# Side-chain swaps in a nanobody against a YdhG-like protein

The target was a YdhG-like domain-containing protein from Fibrisoma, and the binder was a nanobody.

Target sequence: MTVDDYIENQLPSCQVLLRRLRQLILNAAPGITEKISWNVPFYTYRNQFVCYLNVLRNDESIDVAFLRGMELTDETGRLEDRGRKTVKSLVVRFLTAADEELVLTYLHEALLLNETQPRKA

Starting nanobody: EVQLQASGGGFVQPGGSLRLSCAASGSTLRLYSVGWFRQAPGKEREFVSAIGAGDSGTSYYADSVKGRFTISRDNSKNTVYLQMNSLRAEDTATYYCAPATPDFSVETVRYWGQGTQVTVSS

In silico complex, binder last:
Amino acid sequence: MTVDDYIENQLPSCQVLLRRLRQLILNAAPGITEKISWNVPFYTYRNQFVCYLNVLRNDESIDVAFLRGMELTDETGRLEDRGRKTVKSLVVRFLTAADEELVLTYLHEALLLNETQPRKA
Amino acid sequence: EVQLQASGGGFVQPGGSLRLSCAASGSTLRLYSVGWFRQAPGKEREFVSAIGAGDSGTSYYADSVKGRFTISRDNSKNTVYLQMNSLRAEDTATYYCAPATPDFSVETVRYWGQGTQVTVSS
């Protein structure tokens, strides 16, 4: 299954959000790679996971989940841990310009973590 | 969208063993990460175990079943198994298999099958 296949299998509203989020992520830095892992799109930078995209079925919202989310600066409090030890998510139902700026802010910080504080392999 | 069906449940005494099967119709299961979930009467559905896609997928277990349950896949039979050993009364539940996501959340499952009943009683 490809990321295109994953997106095509979602409801139309999710497809629009997923395509936009995919574009934001892939354009955030050169060398970001994309694959399906655990049935969802995963994004890797400098051989470390950055985030994955998932659809929450209770309201068809998009979970932008940062694998190192507990290490991110979250002054606005928009990230949710939902009982996970390291992962935090931004849940997106609509993607306003402010939401896009917030996604990019978390994303760039996550990319910087992979550059400056790589985790032991 | 892949649809999965659990089978192999039954009645077993405490300390006994049972093997559940998860099969896909019309899909190649090797391409999917698969999770086992269970729901006891009056309780919410909870994660039990998951296995990654492919021939050598990594296995994960809830703390309550670690050391007693073993998840495996046989891609030549298009099937995922849950071997349950040292069964306890608290393992009594309806067991379901479904595609797994990274946080093993029930919230990402689109379709729950009928499941298969496991009853552990003296």

Residues are numbered sequentially along each chain, not by an antibody scheme. All structures and outcomes here came from computation, and none was checked by experiment.

The site included the target's loop residues Trp38 and Asn39, strand residues Phe42, Tyr52 and Asn54, and charged loop residues such as Arg57 and Arg82. The starting nanobody surrounded Trp38 with Ser33 (CDR1), Ala50 (CDR2), Tyr60 (framework) and Ala100, Pro102 and Phe104 (CDR3). Each trial was compared with the parent, the best design up to that point. Swaps always refer to the binder.

## Trial 1: R30E + T108S

Arg30 in CDR1 had no lasting target contact, and Thr108 in CDR3 only grazed the target from Asn54 to Arg57. Predicted affinity was essentially unchanged, so the starting design remained the parent. Glu30 also made no lasting contact. Ser108 hydrogen-bonded to the target's Asn54, but binder Thr101 lost its packing on Val40, perhaps offsetting the gain.

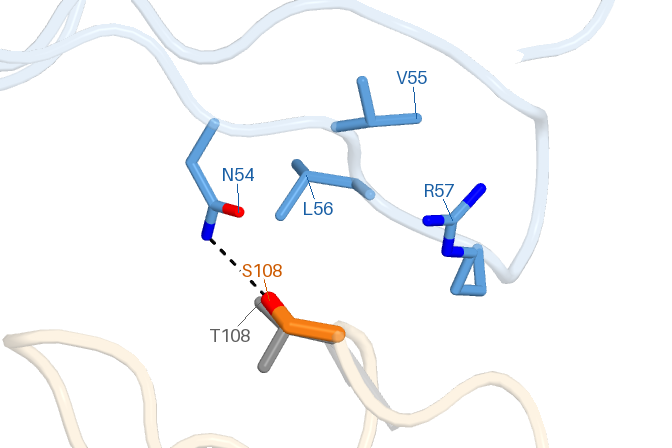
T108S beside target Asn54 to Arg57, with the old side chain gray, the new one orange and target residues blue. The close-ups each come from a single predicted structure, whose polar contacts are dashed; the text follows the consensus of the predictions, so the two can differ.

## Trial 2: G52R + T108S

Gly52 in CDR2 barely reached the target's Trp38, and Thr108 lay loosely beside Asn54 to Arg57. The pair was predicted to improve binding and became the parent. Arg52 packed on Trp38 and hydrogen-bonded to the target's Ser37, while position 108 behaved as in trial 1. That comparison points toward the arginine, whose flat guanidinium group suits an aromatic ring, although it was never tried alone.

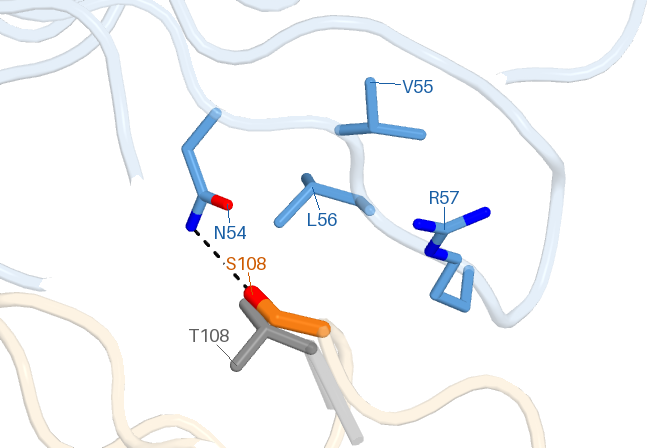
T108S with target Asn54, Val55, Leu56 and Arg57.

## Trial 3: D103W

In this parent, Asp103 of CDR3 formed a salt bridge with the target's Arg84 and sat near the like-charged Asp63. Predicted affinity fell sharply, and the swap was discarded. Trp103 packed on the target's Tyr52, Leu67 and Val87, but the nanobody shifted and lost hydrogen bonds to Ser37 and Arg57. Hydrophobic packing apparently could not repay the lost charge pair and the displacement.

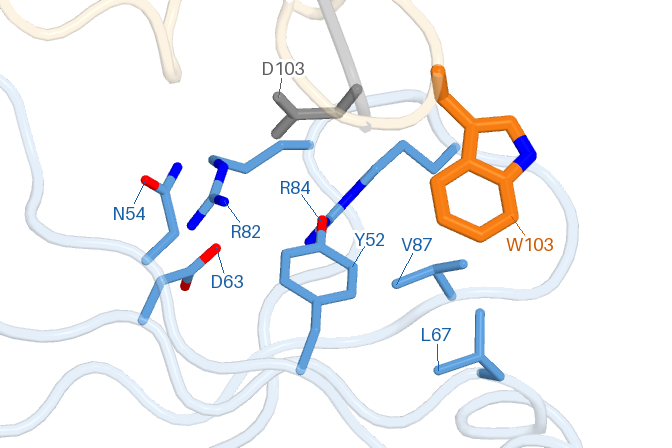
D103W among target residues including Tyr52, Asp63, Arg84 and Val87.

## Trial 4: A50K + T101W

Ala50 rested against the target's Trp38, and Thr101 lightly touched Trp38, Val40 and Asn54. These swaps were expected to hurt badly and were dropped. The variant had no reliable docked position. Either larger side chain could have crowded the area around Trp38.

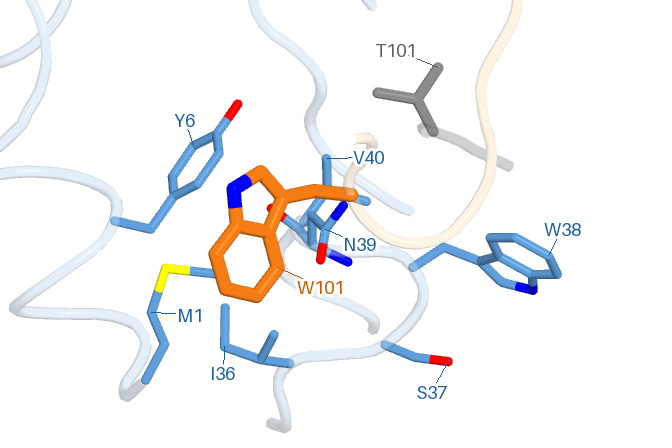
T101W laid onto the parent's pose, near target Ile36 to Val40.

## Trial 5: A100N

Ala100 packed on the target's Trp38 and made a backbone hydrogen bond to Asn39. The swap was predicted to impair binding severely, and the parent stood. Asn100 kept both contacts. Farther along CDR3, Glu107 lost its backbone bond to the target's Arg57, while Arg110 gained a salt bridge to Asp59. These changes hardly explain so large a loss, though a bigger polar group may have strained the loop.

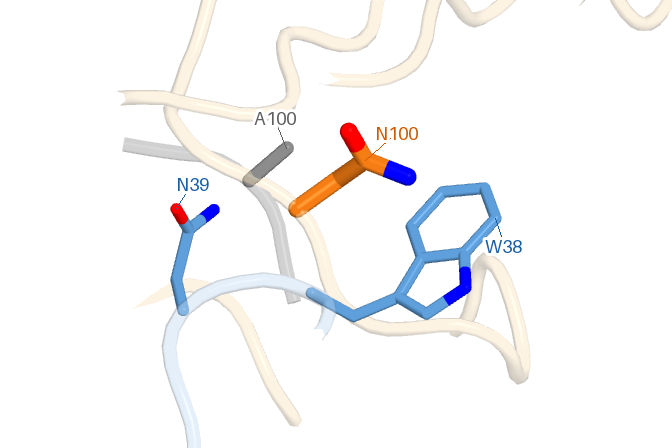
A100N beside target Trp38 and Asn39.

## Trial 6: S33H

Ser33 likewise lay against the target's Trp38, with a backbone hydrogen bond to Asn39. Predicted affinity dropped steeply, so serine stayed. The complex could no longer be modelled with confidence, suggesting that an imidazole ring did not fit so close to the target loop.

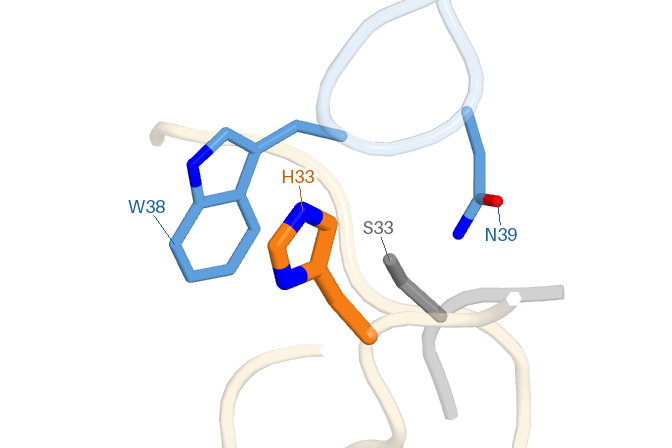
S33H beside target Trp38 and Asn39.

## Trial 7: S108N + R110L

Ser108 hydrogen-bonded to the target's Asn54. Arg110 packed against the like-charged Arg57 and formed a salt bridge with Glu60. The pair was expected to hurt greatly and was not kept. No dependable pose emerged. Leucine cannot make polar side-chain contacts, and asparagine needs more room than serine, but the two effects could not be separated.

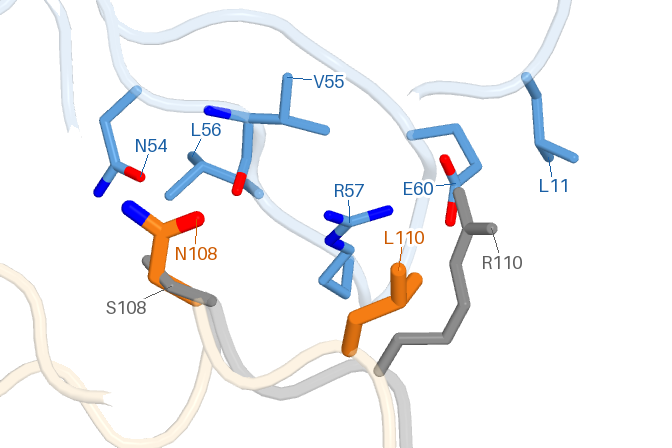
S108N + R110L laid onto the parent's pose, near target Asn54 to Arg57 and Glu60.

## Trial 8: R52F + R110K

Arg52 contacted the target's Ser37 and Trp38, while Arg110 touched Arg57 and Glu60. Predicted affinity fell a long way, leaving the parent in place. Phe52 still packed on Trp38 but had no polar group for Ser37. Lys110 bonded to the target's Gln10 and paired with Asp59. The contacts did not show which swap was responsible.

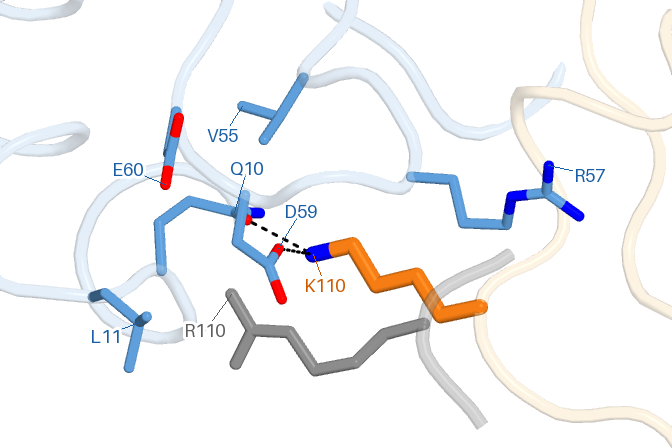
R110K with target residues including Gln10, Arg57, Asp59 and Glu60.

## Trial 9: D103Q

Asp103 packed on the target's Arg84 and paired with its charge, close to Asp63. Glutamine was predicted to impair binding greatly and was set aside. It only brushed the target's Tyr52, Leu67 and Val87, and the binder's backbone bond to Arg57 disappeared. Since a neutral amide fared poorly just as tryptophan had, the negative charge probably mattered, despite the nearby Asp63.

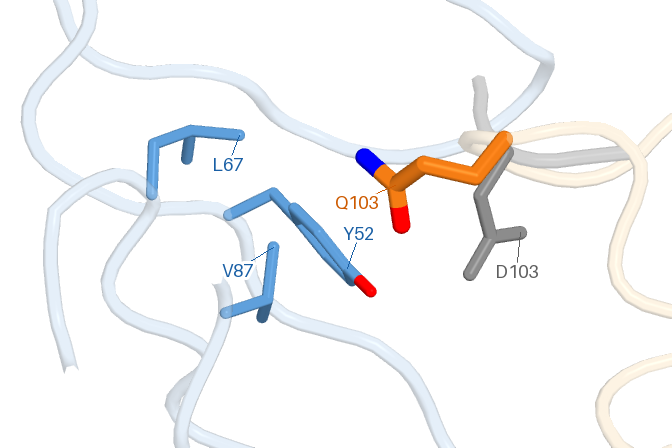
D103Q near target Tyr52, Leu67 and Val87, with the old binder laid onto the new pose.

## Trial 10: P102L

Pro102 sat in a hydrophobic patch formed by the target's Trp38, Val40, Phe42 and Tyr52. The swap was expected to hurt substantially and was not adopted. Leu102 held Trp38 and Phe42 but lost Val40 and Tyr52, and binder Ala100 came off Trp38. Hydrophobicity alone was evidently insufficient, and leucine's shape may have fitted poorly.

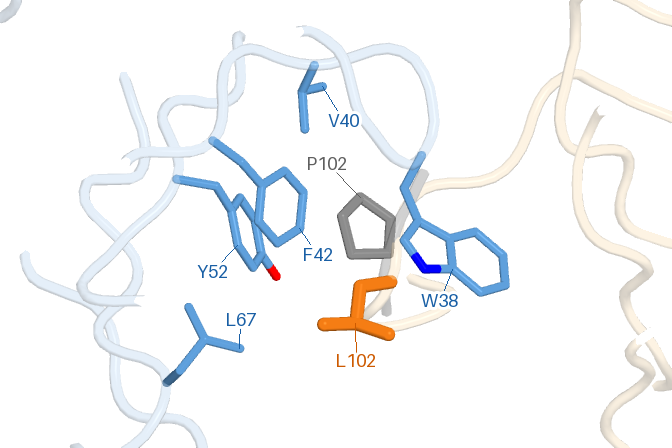
P102L with target Trp38, Val40, Phe42, Tyr52 and Leu67.

## Trial 11: P102W + R110D

Pro102 occupied that same patch, and Arg110 paired with the target's Glu60. Predicted affinity plunged, and neither swap was retained. The model could not place this variant reliably. Tryptophan may have overfilled the patch, or aspartate may have been repelled by the target's Asp59 and Glu60.

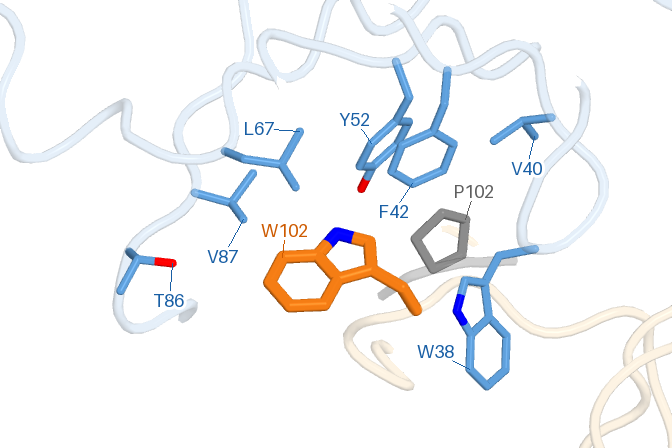
P102W among target residues including Trp38, Val40, Phe42 and Tyr52.

## Trial 12: L31G + P102I

Leu31 in CDR1 skimmed the target's Asn39, and Pro102 packed on Trp38, Val40, Phe42 and Tyr52. Predicted affinity rose, making this variant the parent. Gly31 remained marginal to the interface. Ile102 gave up Val40 but, unlike leucine, kept Tyr52, on which binder Thr101 and Asp103 now packed too. Glu107 moved from the target's Arg57 to Arg82, while the Arg52 bond to Ser37 and the Ala50 contact with Trp38 were lost. Isoleucine's branching near the backbone may have seated CDR3 better, though glycine could also have contributed.

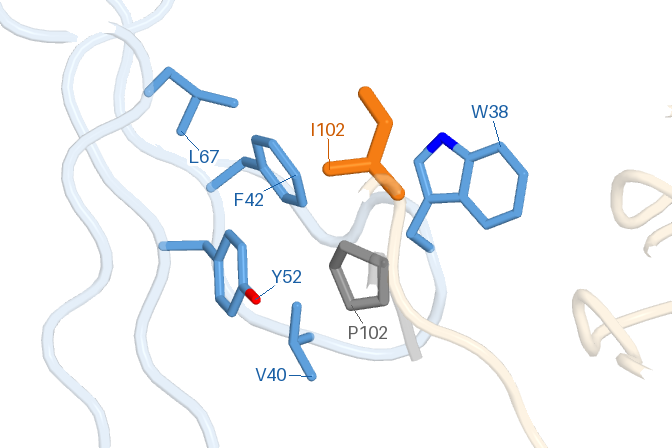
P102I with target Trp38, Val40, Phe42, Tyr52 and Leu67.

## Trial 13: A100R + D103F

Ala100 made its backbone bond to the target's Asn39. Asp103 now hydrogen-bonded to Tyr52, touched Val87 and formed a salt bridge with Arg84. The combination was predicted to impair binding heavily and was abandoned. It gave no trustworthy pose. Enlarging residue 100 and neutralizing residue 103 had each been unfavorable before, so either could have been the cause.

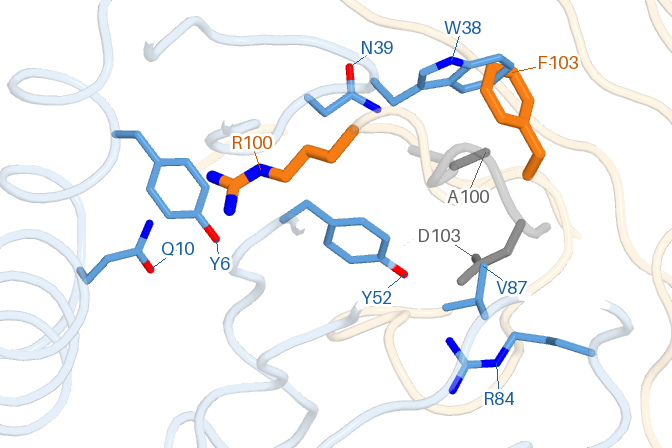
A100R + D103F laid onto the parent's pose, near target Trp38, Asn39, Tyr52 and Arg84.

## Trial 14: I102M

Ile102 packed on the target's Trp38, Phe42 and Tyr52. Methionine was expected to hurt, and isoleucine was kept. Met102 reached Leu67 in place of Tyr52, and binder Thr101 and Asp103 also stopped packing on that tyrosine. A restored bond to Ser37 and a salt bridge from Asp103 to Arg82 did not compensate. As with leucine, losing Tyr52 was a plausible reason.

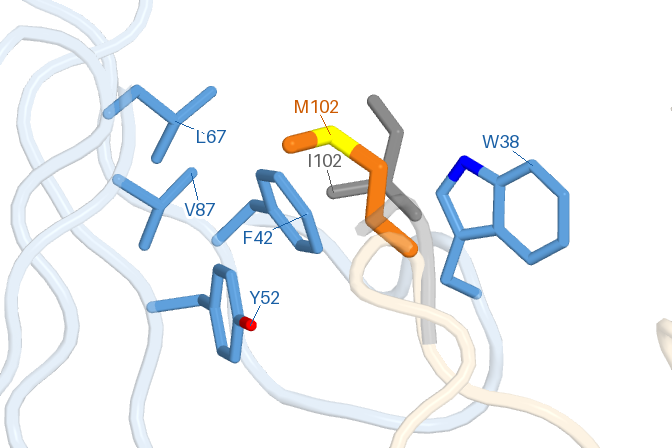
I102M with target Trp38, Phe42, Tyr52, Leu67 and Val87.

## Trial 15: R110N

In this parent, Arg110 hydrogen-bonded to the target's Gln10, packed on Val55 and formed a salt bridge with Asp59. Asparagine was predicted to improve binding and was carried forward. Asn110 lay against the target's Val55, Leu56 and Asn58, hydrogen-bonding to the backbone from Arg57 to Asp59 and to the Asp59 side chain. Binder Ser105, Ser108 and Tyr111 gained contacts with Arg84, Arg82 and Asn58, respectively, although Asp103 packed less on Tyr52. The short amide probably let CDR3 settle closer, forming a network worth more than the salt bridge.

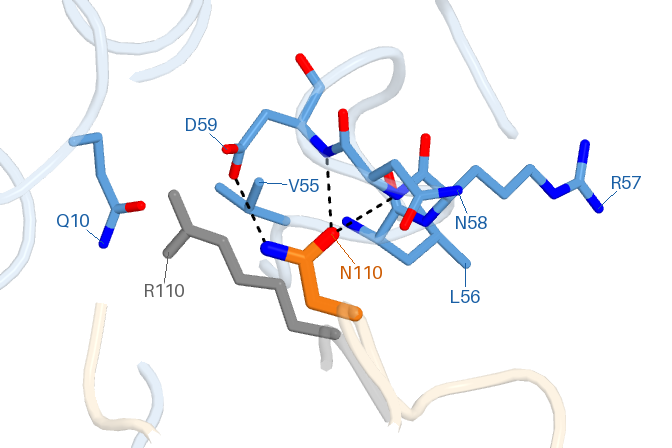
R110N with target Gln10 and Val55 to Asp59.

## Trial 16: D55G + S105T

The binder's Asp55 in CDR2 had no persistent target contact, and Ser105 in CDR3 packed on the target's Arg84. Predicted affinity fell markedly, and the parent was retained. With no credible pose, the cause stayed unclear. Threonine's extra methyl could have crowded Arg84, or glycine could have loosened CDR2.

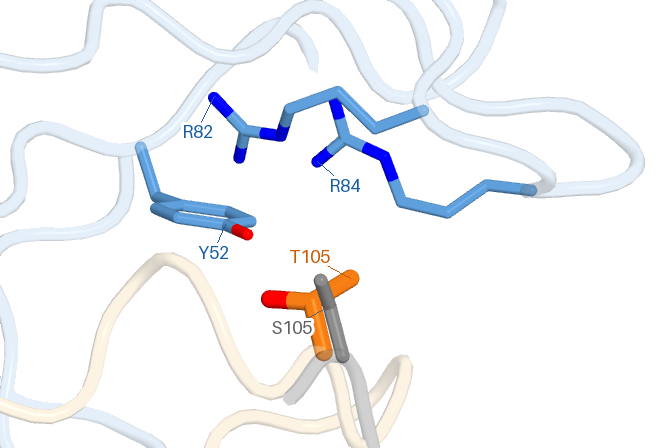
S105T laid onto the parent's pose, near target Tyr52, Arg82 and Arg84.

## The final design and what the target wants

The best design came from trial 15 and carried L31G + G52R + P102I + T108S + R110N. Its predicted affinity was far higher than that of the starting design, and its interface was modelled with confidence.

Final nanobody: EVQLQASGGGFVQPGGSLRLSCAASGSTLRGYSVGWFRQAPGKEREFVSAIRAGDSGTSYYADSVKGRFTISRDNSKNTVYLQMNSLRAEDTATYYCAPATIDFSVESVNYWGQGTQVTVSS

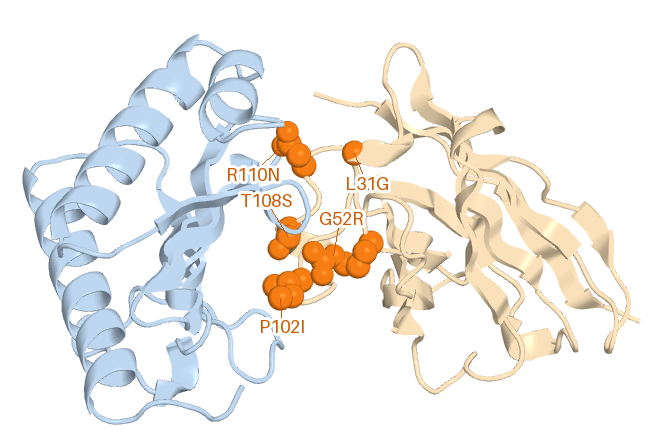
The final complex, with the target pale blue, the binder pale orange and side chains that differ from the start as orange spheres.

The predictions favored enclosing the target's Trp38 with binder Arg52, Tyr60 and Phe104, together with small residues at 33 and 100, whose backbone hydrogen bonds held Asn39. At 102 they favored a compact hydrophobic side chain that reached the target's Tyr52 as well as Trp38 and Phe42, as isoleucine did.

The rest of the site favored polar partners. These were aspartate at 103 for the target's Arg84 and Tyr52, glutamate at 107 for Arg82, and a short amide at 110 for the loop from Arg57 to Asp59. Serine at 108 bonded to Asn54 and Arg82, though its own benefit was not established.

The predictions argued against enlarging residues 33 or 100, removing the charge at 103, and placing leucine or methionine at 102. Added bulk at 50, 101 or 105 was also suspect, but was tried only alongside other swaps.